The binder, a nanobody, covered a surface of helices and connecting loops on a nucleolar protein NOP52 variant from Hypocreales, possibly a single domain of it. All structures and outcomes here were computed rather than measured, so the predicted effects on binding may be mistaken.

Target: MAATALPFIRNLASSNSKLRTQSISTLESYLSTRQTLPRDEAQKLWTGLFYALWMSDRARAQQHLADRIASLAPPDAGLESWYASFWEVISRQWSSIDALRLDKFLLLVRRLLAAQVRWAVRSGEFGLVAGVLKC

Starting nanobody: QVQLQESGGGLVQAGGSLRLSCAASGRSSSVNHVAWFRQTPGKEREFVAAIAWNRGSSLYADSVKGRLTISRGNAKNTVSLQMNVLKPDDTAVYYCAAFSSDDDDRVYYWGQGTQVTVSS

Computed backbone of the complex, before any changes:
Amino acid sequence: MAATALPFIRNLASSNSKLRTQSISTLESYLSTRQTLPRDEAQKLWTGLFYALWMSDRARAQQHLADRIASLAPPDAGLESWYASFWEVISRQWSSIDALRLDKFLLLVRRLLAAQVRWAVRSGEFGLVAGVLKC
Amino acid sequence: QVQLQESGGGLVQAGGSLRLSCAASGRSSSVNHVAWFRQTPGKEREFVAAIAWNRGSSLYADSVKGRLTISRGNAKNTVSLQMNVLKPDDTAVYYCAAFSSDDDDRVYYWGQGTQVTVSS
Repeated sequence: MAATALPFIRNLASSNSKLRTQSISTLESYLSTRQTLPRDEAQKLWTGLFYALWMSDRARAQQHLADRIASLAPPDAGLESWYASFWEVISRQWSSIDALRLDKFLLLVRRLLAAQVRWAVRSGEFGLVAGVLKC
Repeated sequence: QVQLQESGGGLVQAGGSLRLSCAASGRSSSVNHVAWFRQTPGKEREFVAAIAWNRGSSLYADSVKGRLTISRGNAKNTVSLQMNVLKPDDTAVYYCAAFSSDDDDRVYYWGQGTQVTVSS
């Protein structure tokens, strides 16, 4: 039993848009205070966010949700785990993205890459940027 | 109103296989996705897999990827869940659910569930 799992994670996969919106707001608040973010926790969060974005495929709702997700970040101390987990989840699940969903996931990818580059520049950790560019 | 009926559950030994089916009937042209969830006693329902009805694209939970396959069934308005290499941790009541990808507070239509029990 995952007794320590955060309740909002399961709501991210909910079909109810109000529960998803509440869950993203809750996640935003949660992340804002996390000075450490374990890799397995970040993976679970990104997995739930992937499900939420995949299941919401109305054109307007897709872009709005993708924008909300793209703005989520922990403080800088947690960003290595956050970005690494994003790339792991997106690559693992990429084959599930059909043509109608592609634009919103490309938006998310562009925004997360840009954020990661900005973080690497301000932090001096150019190894993360070099690794992404070589891929 | 969309009505869903699961079938195909049962008792199987670890490493074995089962095929679940979900038959949809009734009226809703807006329903365009089917998903499987599962639930063990004392826990919340957990996402397993989803398929877009018209195109067949699919999404899997990480815990089942590579072992479970969701597909459109041979019969009209059916969806199948092929379950291979089953583990005791897969023991649960499996529910199919139908929904519209329109997210204006959409409501899942749920089946009654089918029990899958995997013995060690």

Numbering runs sequentially along each chain, not by an antibody scheme. At the start, the binder's H33, F47, A50, L59 and F99 lay over the target's F50, Y51, W54 and M55. Acidic residues in CDR3 formed salt bridges with the target's R58.

H33S and A35Y in CDR1, with R106E in CDR3, favored predicted binding, and this variant became the running best. Serine 33 kept the histidine's contacts with the target's W54 and R101 and added a hydrogen bond to D57. Where alanine 35 had made no lasting contact, tyrosine reached the target's W54 and M55. Arginine 106 had hydrogen-bonded to the target's M55 backbone, whereas glutamate lay against S17 and R58, plausibly a better charge for that basic neighborhood. The pose also shifted, bringing the framework onto the target's A13 and S15 and costing hydrogen bonds from the binder's S57 and Y60. No single replacement could be credited.

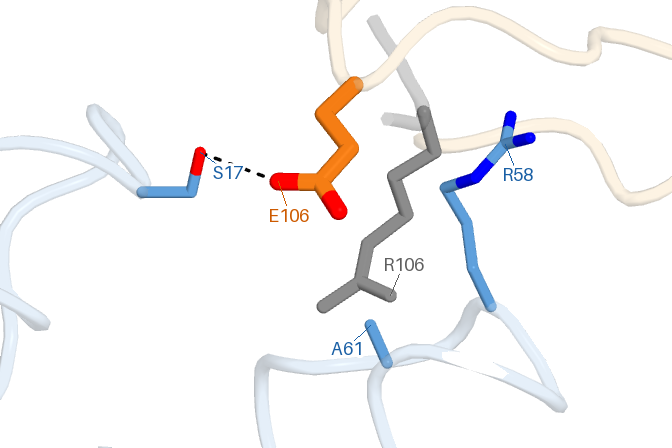
R106E near the target's S17, R58 and A61, with the old binder laid onto the new pose, the old side chain gray, the new one orange and target residues blue. Throughout, dashed lines are the polar contacts of just the one model drawn; the text follows the consensus of the predictions, so the two can differ.

In silico, the affinity of a variant with S33H, R55G in CDR2 and E106Y fell far below the running best. The binder's S33 had met the target's W54, D57 and R101, its R55 had rested on D98, and its E106 on S17 and R58. No reliable complex emerged, so there were no new contacts to apportion the loss.

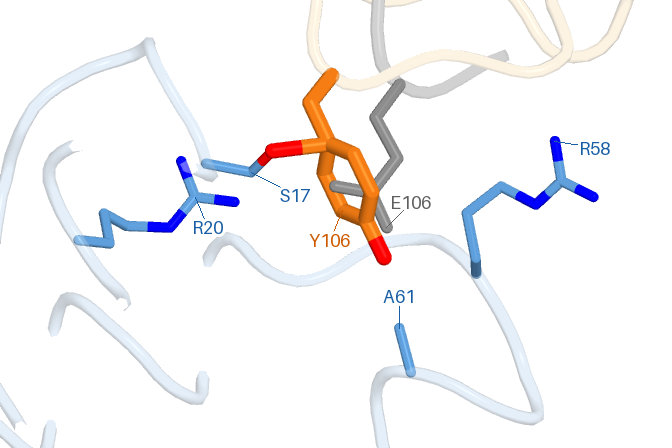
E106Y with the target's S17, R20, R58 and A61.

The predicted effect of Y35K alone was a severe reduction in target engagement. The tyrosine had lain against the target's W54 and M55, and with lysine the binder could not be placed with confidence. I inferred that this nonpolar spot suited a broad ring much better than a charge that is costly to bury.

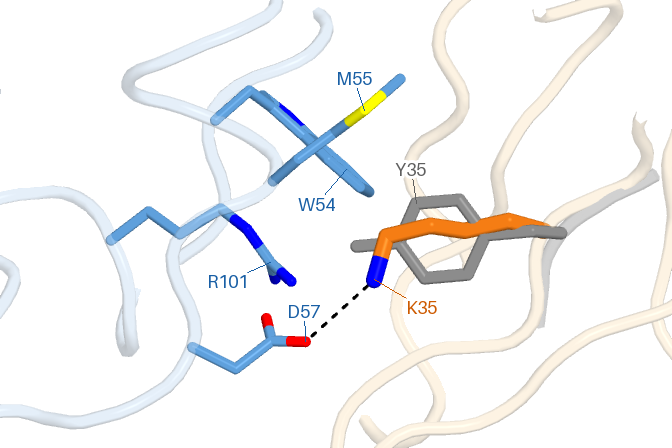
Y35K with the target's W54, M55, D57 and R101.

S33N was expected to impair binding, and by a large margin. Asparagine kept the hydrogen bond to the target's R101 but lost serine's contacts with W54 and D57. The binder's Y35 came off W54 too, and its A52 and W110 lost their contacts, although its S57 gained a hydrogen bond to the target's D98. The amide seemed to fit poorly enough to unseat its neighbors.

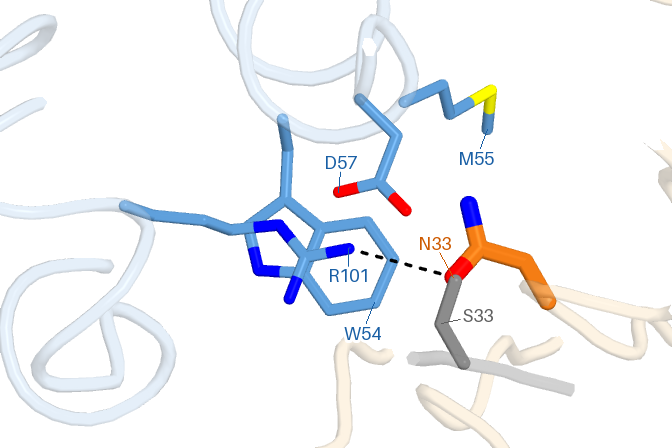
S33N with the target's W54, M55, D57 and R101.

N32S in CDR1, with F99I and E106I in CDR3, strongly disfavored modelled binding. The binder's N32 had only grazed the target's D57 and L100, while F99 rested on D57 and E106 on S17 and R58. The variant had no dependable pose. Losing the acid beside the target's R58 was one possible cause, but the replacements could not be separated.

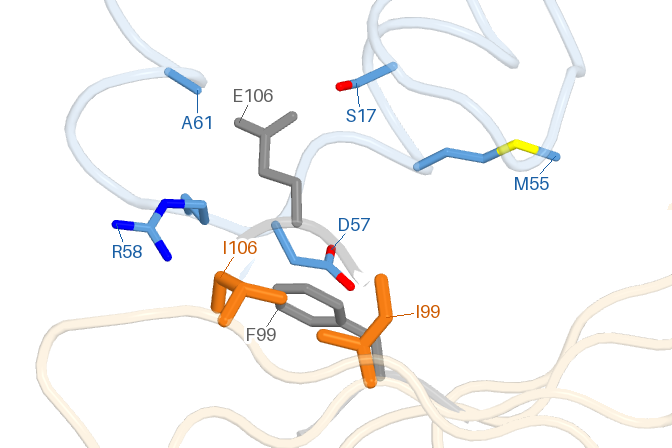
E106I and F99I, laid onto the earlier design's pose, with the target's S17, M55, D57 and R58.

Computed affinity declined sharply with Y35K, F99L and the CDR3 replacement Y108S. The original rings had covered the target's W54 and M55, D57, and S15, respectively, and no trustworthy arrangement was found without them. Since Y35K had done as much alone, this said little about the other two.

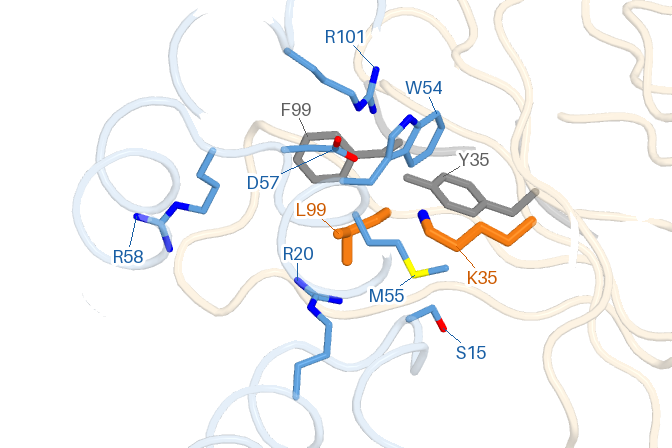
Y35K and F99L with the target's S15, W54, M55, D57 and R58.

With S101P in CDR3, predicted engagement improved, and the proline was carried forward. Neither serine nor proline held a persistent contact with the target, so contacts did not explain the gain. Proline restricts the backbone and may have steadied the loop.

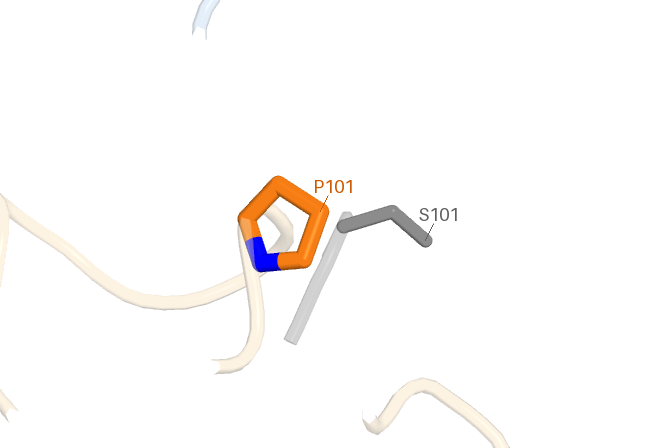
S101P, with no target residue close enough to be drawn.

N54S in CDR2 together with D102T in CDR3 was predicted to improve binding, and both joined the running best. Neither old side chain had engaged the target consistently, and the new ones only brushed it, serine at D98 and threonine at R58 and A59. Elsewhere, the binder's P101 settled on the target's D57, its S33 hydrogen-bonded to R101, and its D104 formed a salt bridge with R60. The benefit may thus have been indirect, and could have come from either replacement.

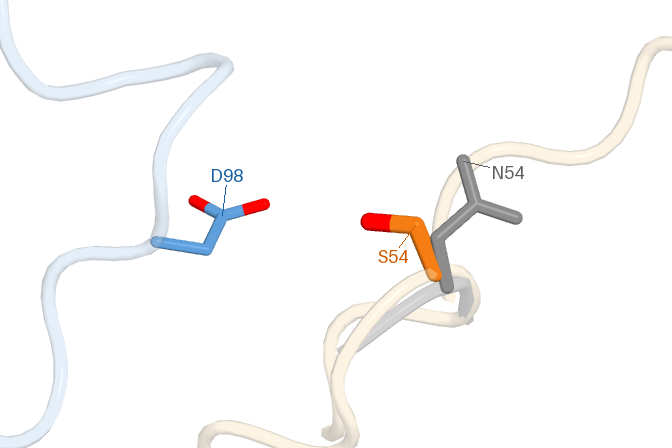
N54S beside the target's D98.

The combination of N32R, S33G and F99Y was predicted to disfavor binding heavily. Asparagine 32 had by then been hydrogen-bonding to the target's D57 and resting on L100, whereas arginine only skimmed D57 despite its complementary charge. Glycine 33 gave up serine's hold on the target's W54 and R101. Tyrosine 99 stayed against the target's D57 and added hydrogen bonds to the backbone of M55 and D57, which apparently did not offset the CDR1 losses.

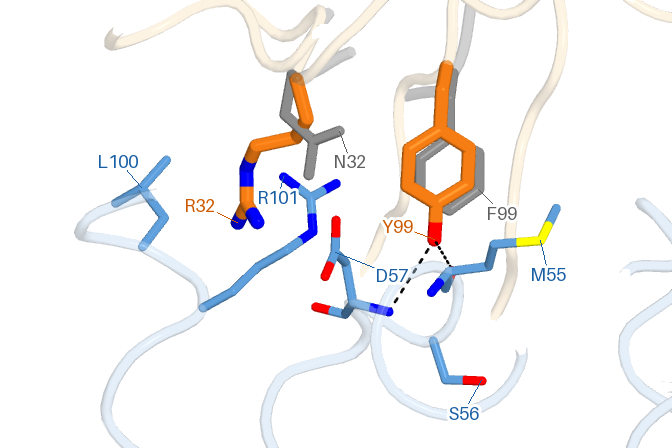
F99Y and N32R with the target's M55, S56, D57, L100 and R101.

In silico, affinity dropped steeply with L59P in CDR2 and T102E. Leucine had spanned the target's F50, Y51, W54 and S96, but proline reached only W54 and S96. The neighboring binder S58 lost its backbone hydrogen bond to S96, and the binder's F47 left M55. Glutamate 102 lacked even threonine's light touch on the target's R58 and A59. I suspected the reduced cover of the aromatic patch, although L59P was not tested alone.

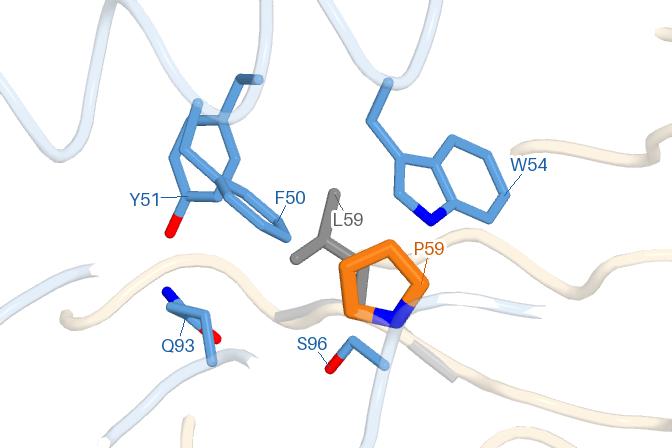
L59P with the target's F50, Y51, W54, Q93 and S96.

S33T with F99S left computed engagement comparable to the running best, and was not kept. Threonine preserved serine's contact with the target's W54 and hydrogen bond to R101, suggesting that a small hydroxyl side chain suited this spot. Serine 99 hydrogen-bonded to the target's D57 where the ring had leaned on it. The binder's R55 gained a contact with the target's D98, while its N32 and P101 lost interactions with D57.

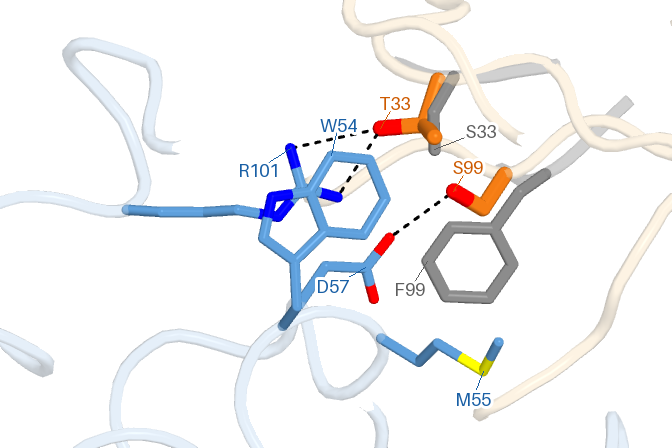
S33T and F99S with the target's W54, M55, D57 and R101.

F99A alone was expected to make no real difference to binding, and the running best stood. Alanine lost the ring's contact with the target's D57. The binder's D103 moved against the target's R60, and its S58 lost the backbone bond to S96. The phenylalanine appeared dispensable, perhaps because a carboxylate offers little to a nonpolar ring.

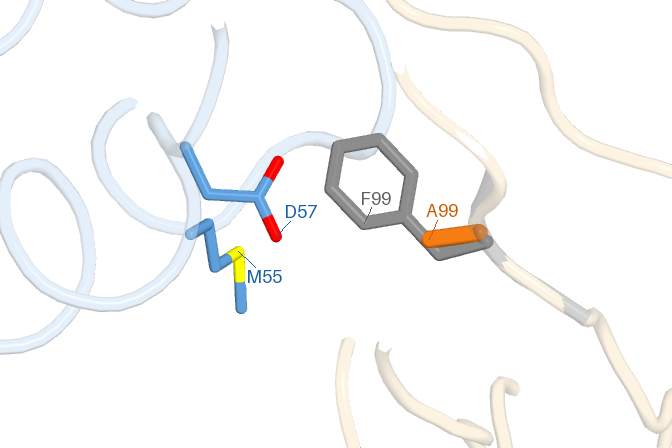
F99A with the target's M55 and D57.

R55G combined with F99A favored predicted binding, giving a new running best. Position 55 had no stable target contact as either arginine or glycine, and alanine 99 kept only a trace of the ring's contact with the target's D57. Because F99A alone had been neutral, the gain pointed to R55G, at least in this pairing. Contacts did not explain it, though glycine may have eased the CDR2 turn.

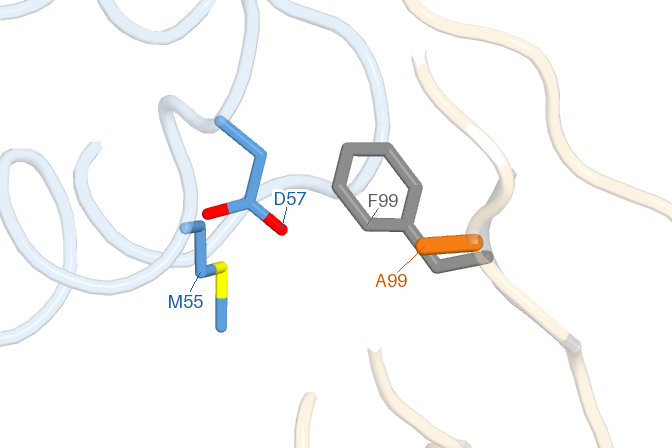
F99A in the variant also carrying R55G, with the target's M55 and D57.

The modelled affinity of the E106Y variant declined relative to the running best. Glutamate had formed a salt bridge with the target's R20 and lain along R58, whereas tyrosine made only glancing contact with S17 and R58. The binder's P101 also slipped off the target's D57. This isolated replacement supported the inference that an acid suited the place between the target's arginines.

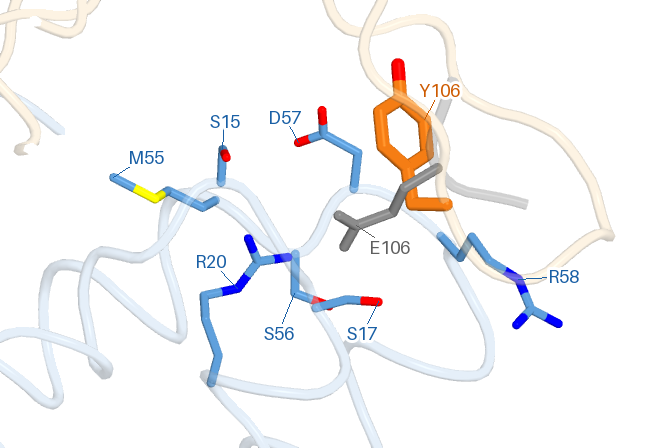
E106Y with the target's S17, R20, D57 and R58.

Predicted engagement with A99E was about level with the running best, which was retained. Glutamate made fuller contact with the target's D57 than alanine had, but brought like charges close together, and the two effects may have cancelled.

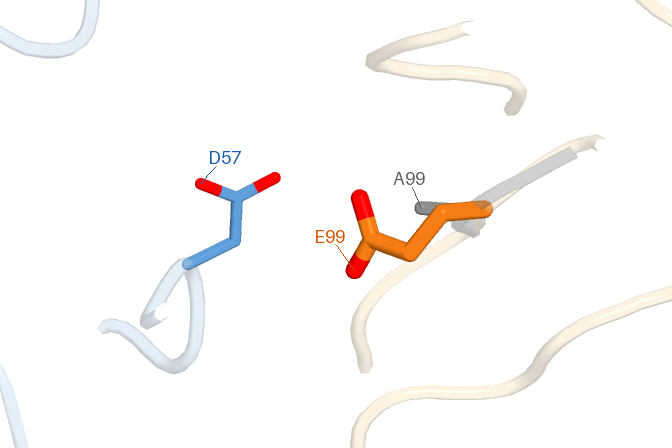
A99E beside the target's D57.

The best design overall carried H33S, A35Y, N54S, R55G, F99A, S101P, D102T and R106E. It was predicted to bind far better than the start, with a confidently modelled interface.

Final nanobody: QVQLQESGGGLVQAGGSLRLSCAASGRSSSVNSVYWFRQTPGKEREFVAAIAWSGGSSLYADSVKGRLTISRGNAKNTVSLQMNVLKPDDTAVYYCAAASPTDDDEVYYWGQGTQVTVSS

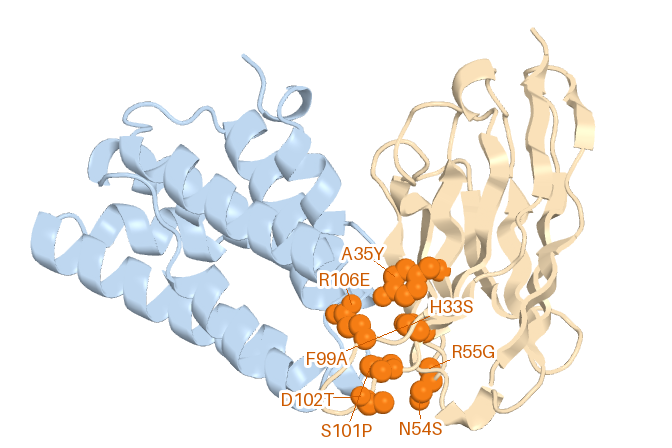
The whole final complex, with the target pale blue, the binder pale orange and side chains that differ from the start as orange spheres.

For this target, the predictions favored covering F50, Y51, W54 and M55 with nonpolar side chains: tyrosine at binder position 35, phenylalanine at 47 and leucine at 59, with a small serine or threonine at 33. They also favored CDR3 acids, E106 facing the target's R20 and R58 and D104 facing its R60. The binder's F37, Y108 and W110 lay around the target's S15, though none was tested alone. Proline at binder position 101 and glycine at 55 seemed to help indirectly, while position 99 tolerated small, polar or acidic residues.

The clearest things to avoid in the binder were lysine at 35, asparagine at 33 and tyrosine in place of the acid at 106. Proline at 59, arginine at 32 and glycine at 33 were also suspect, but only from variants with several replacements.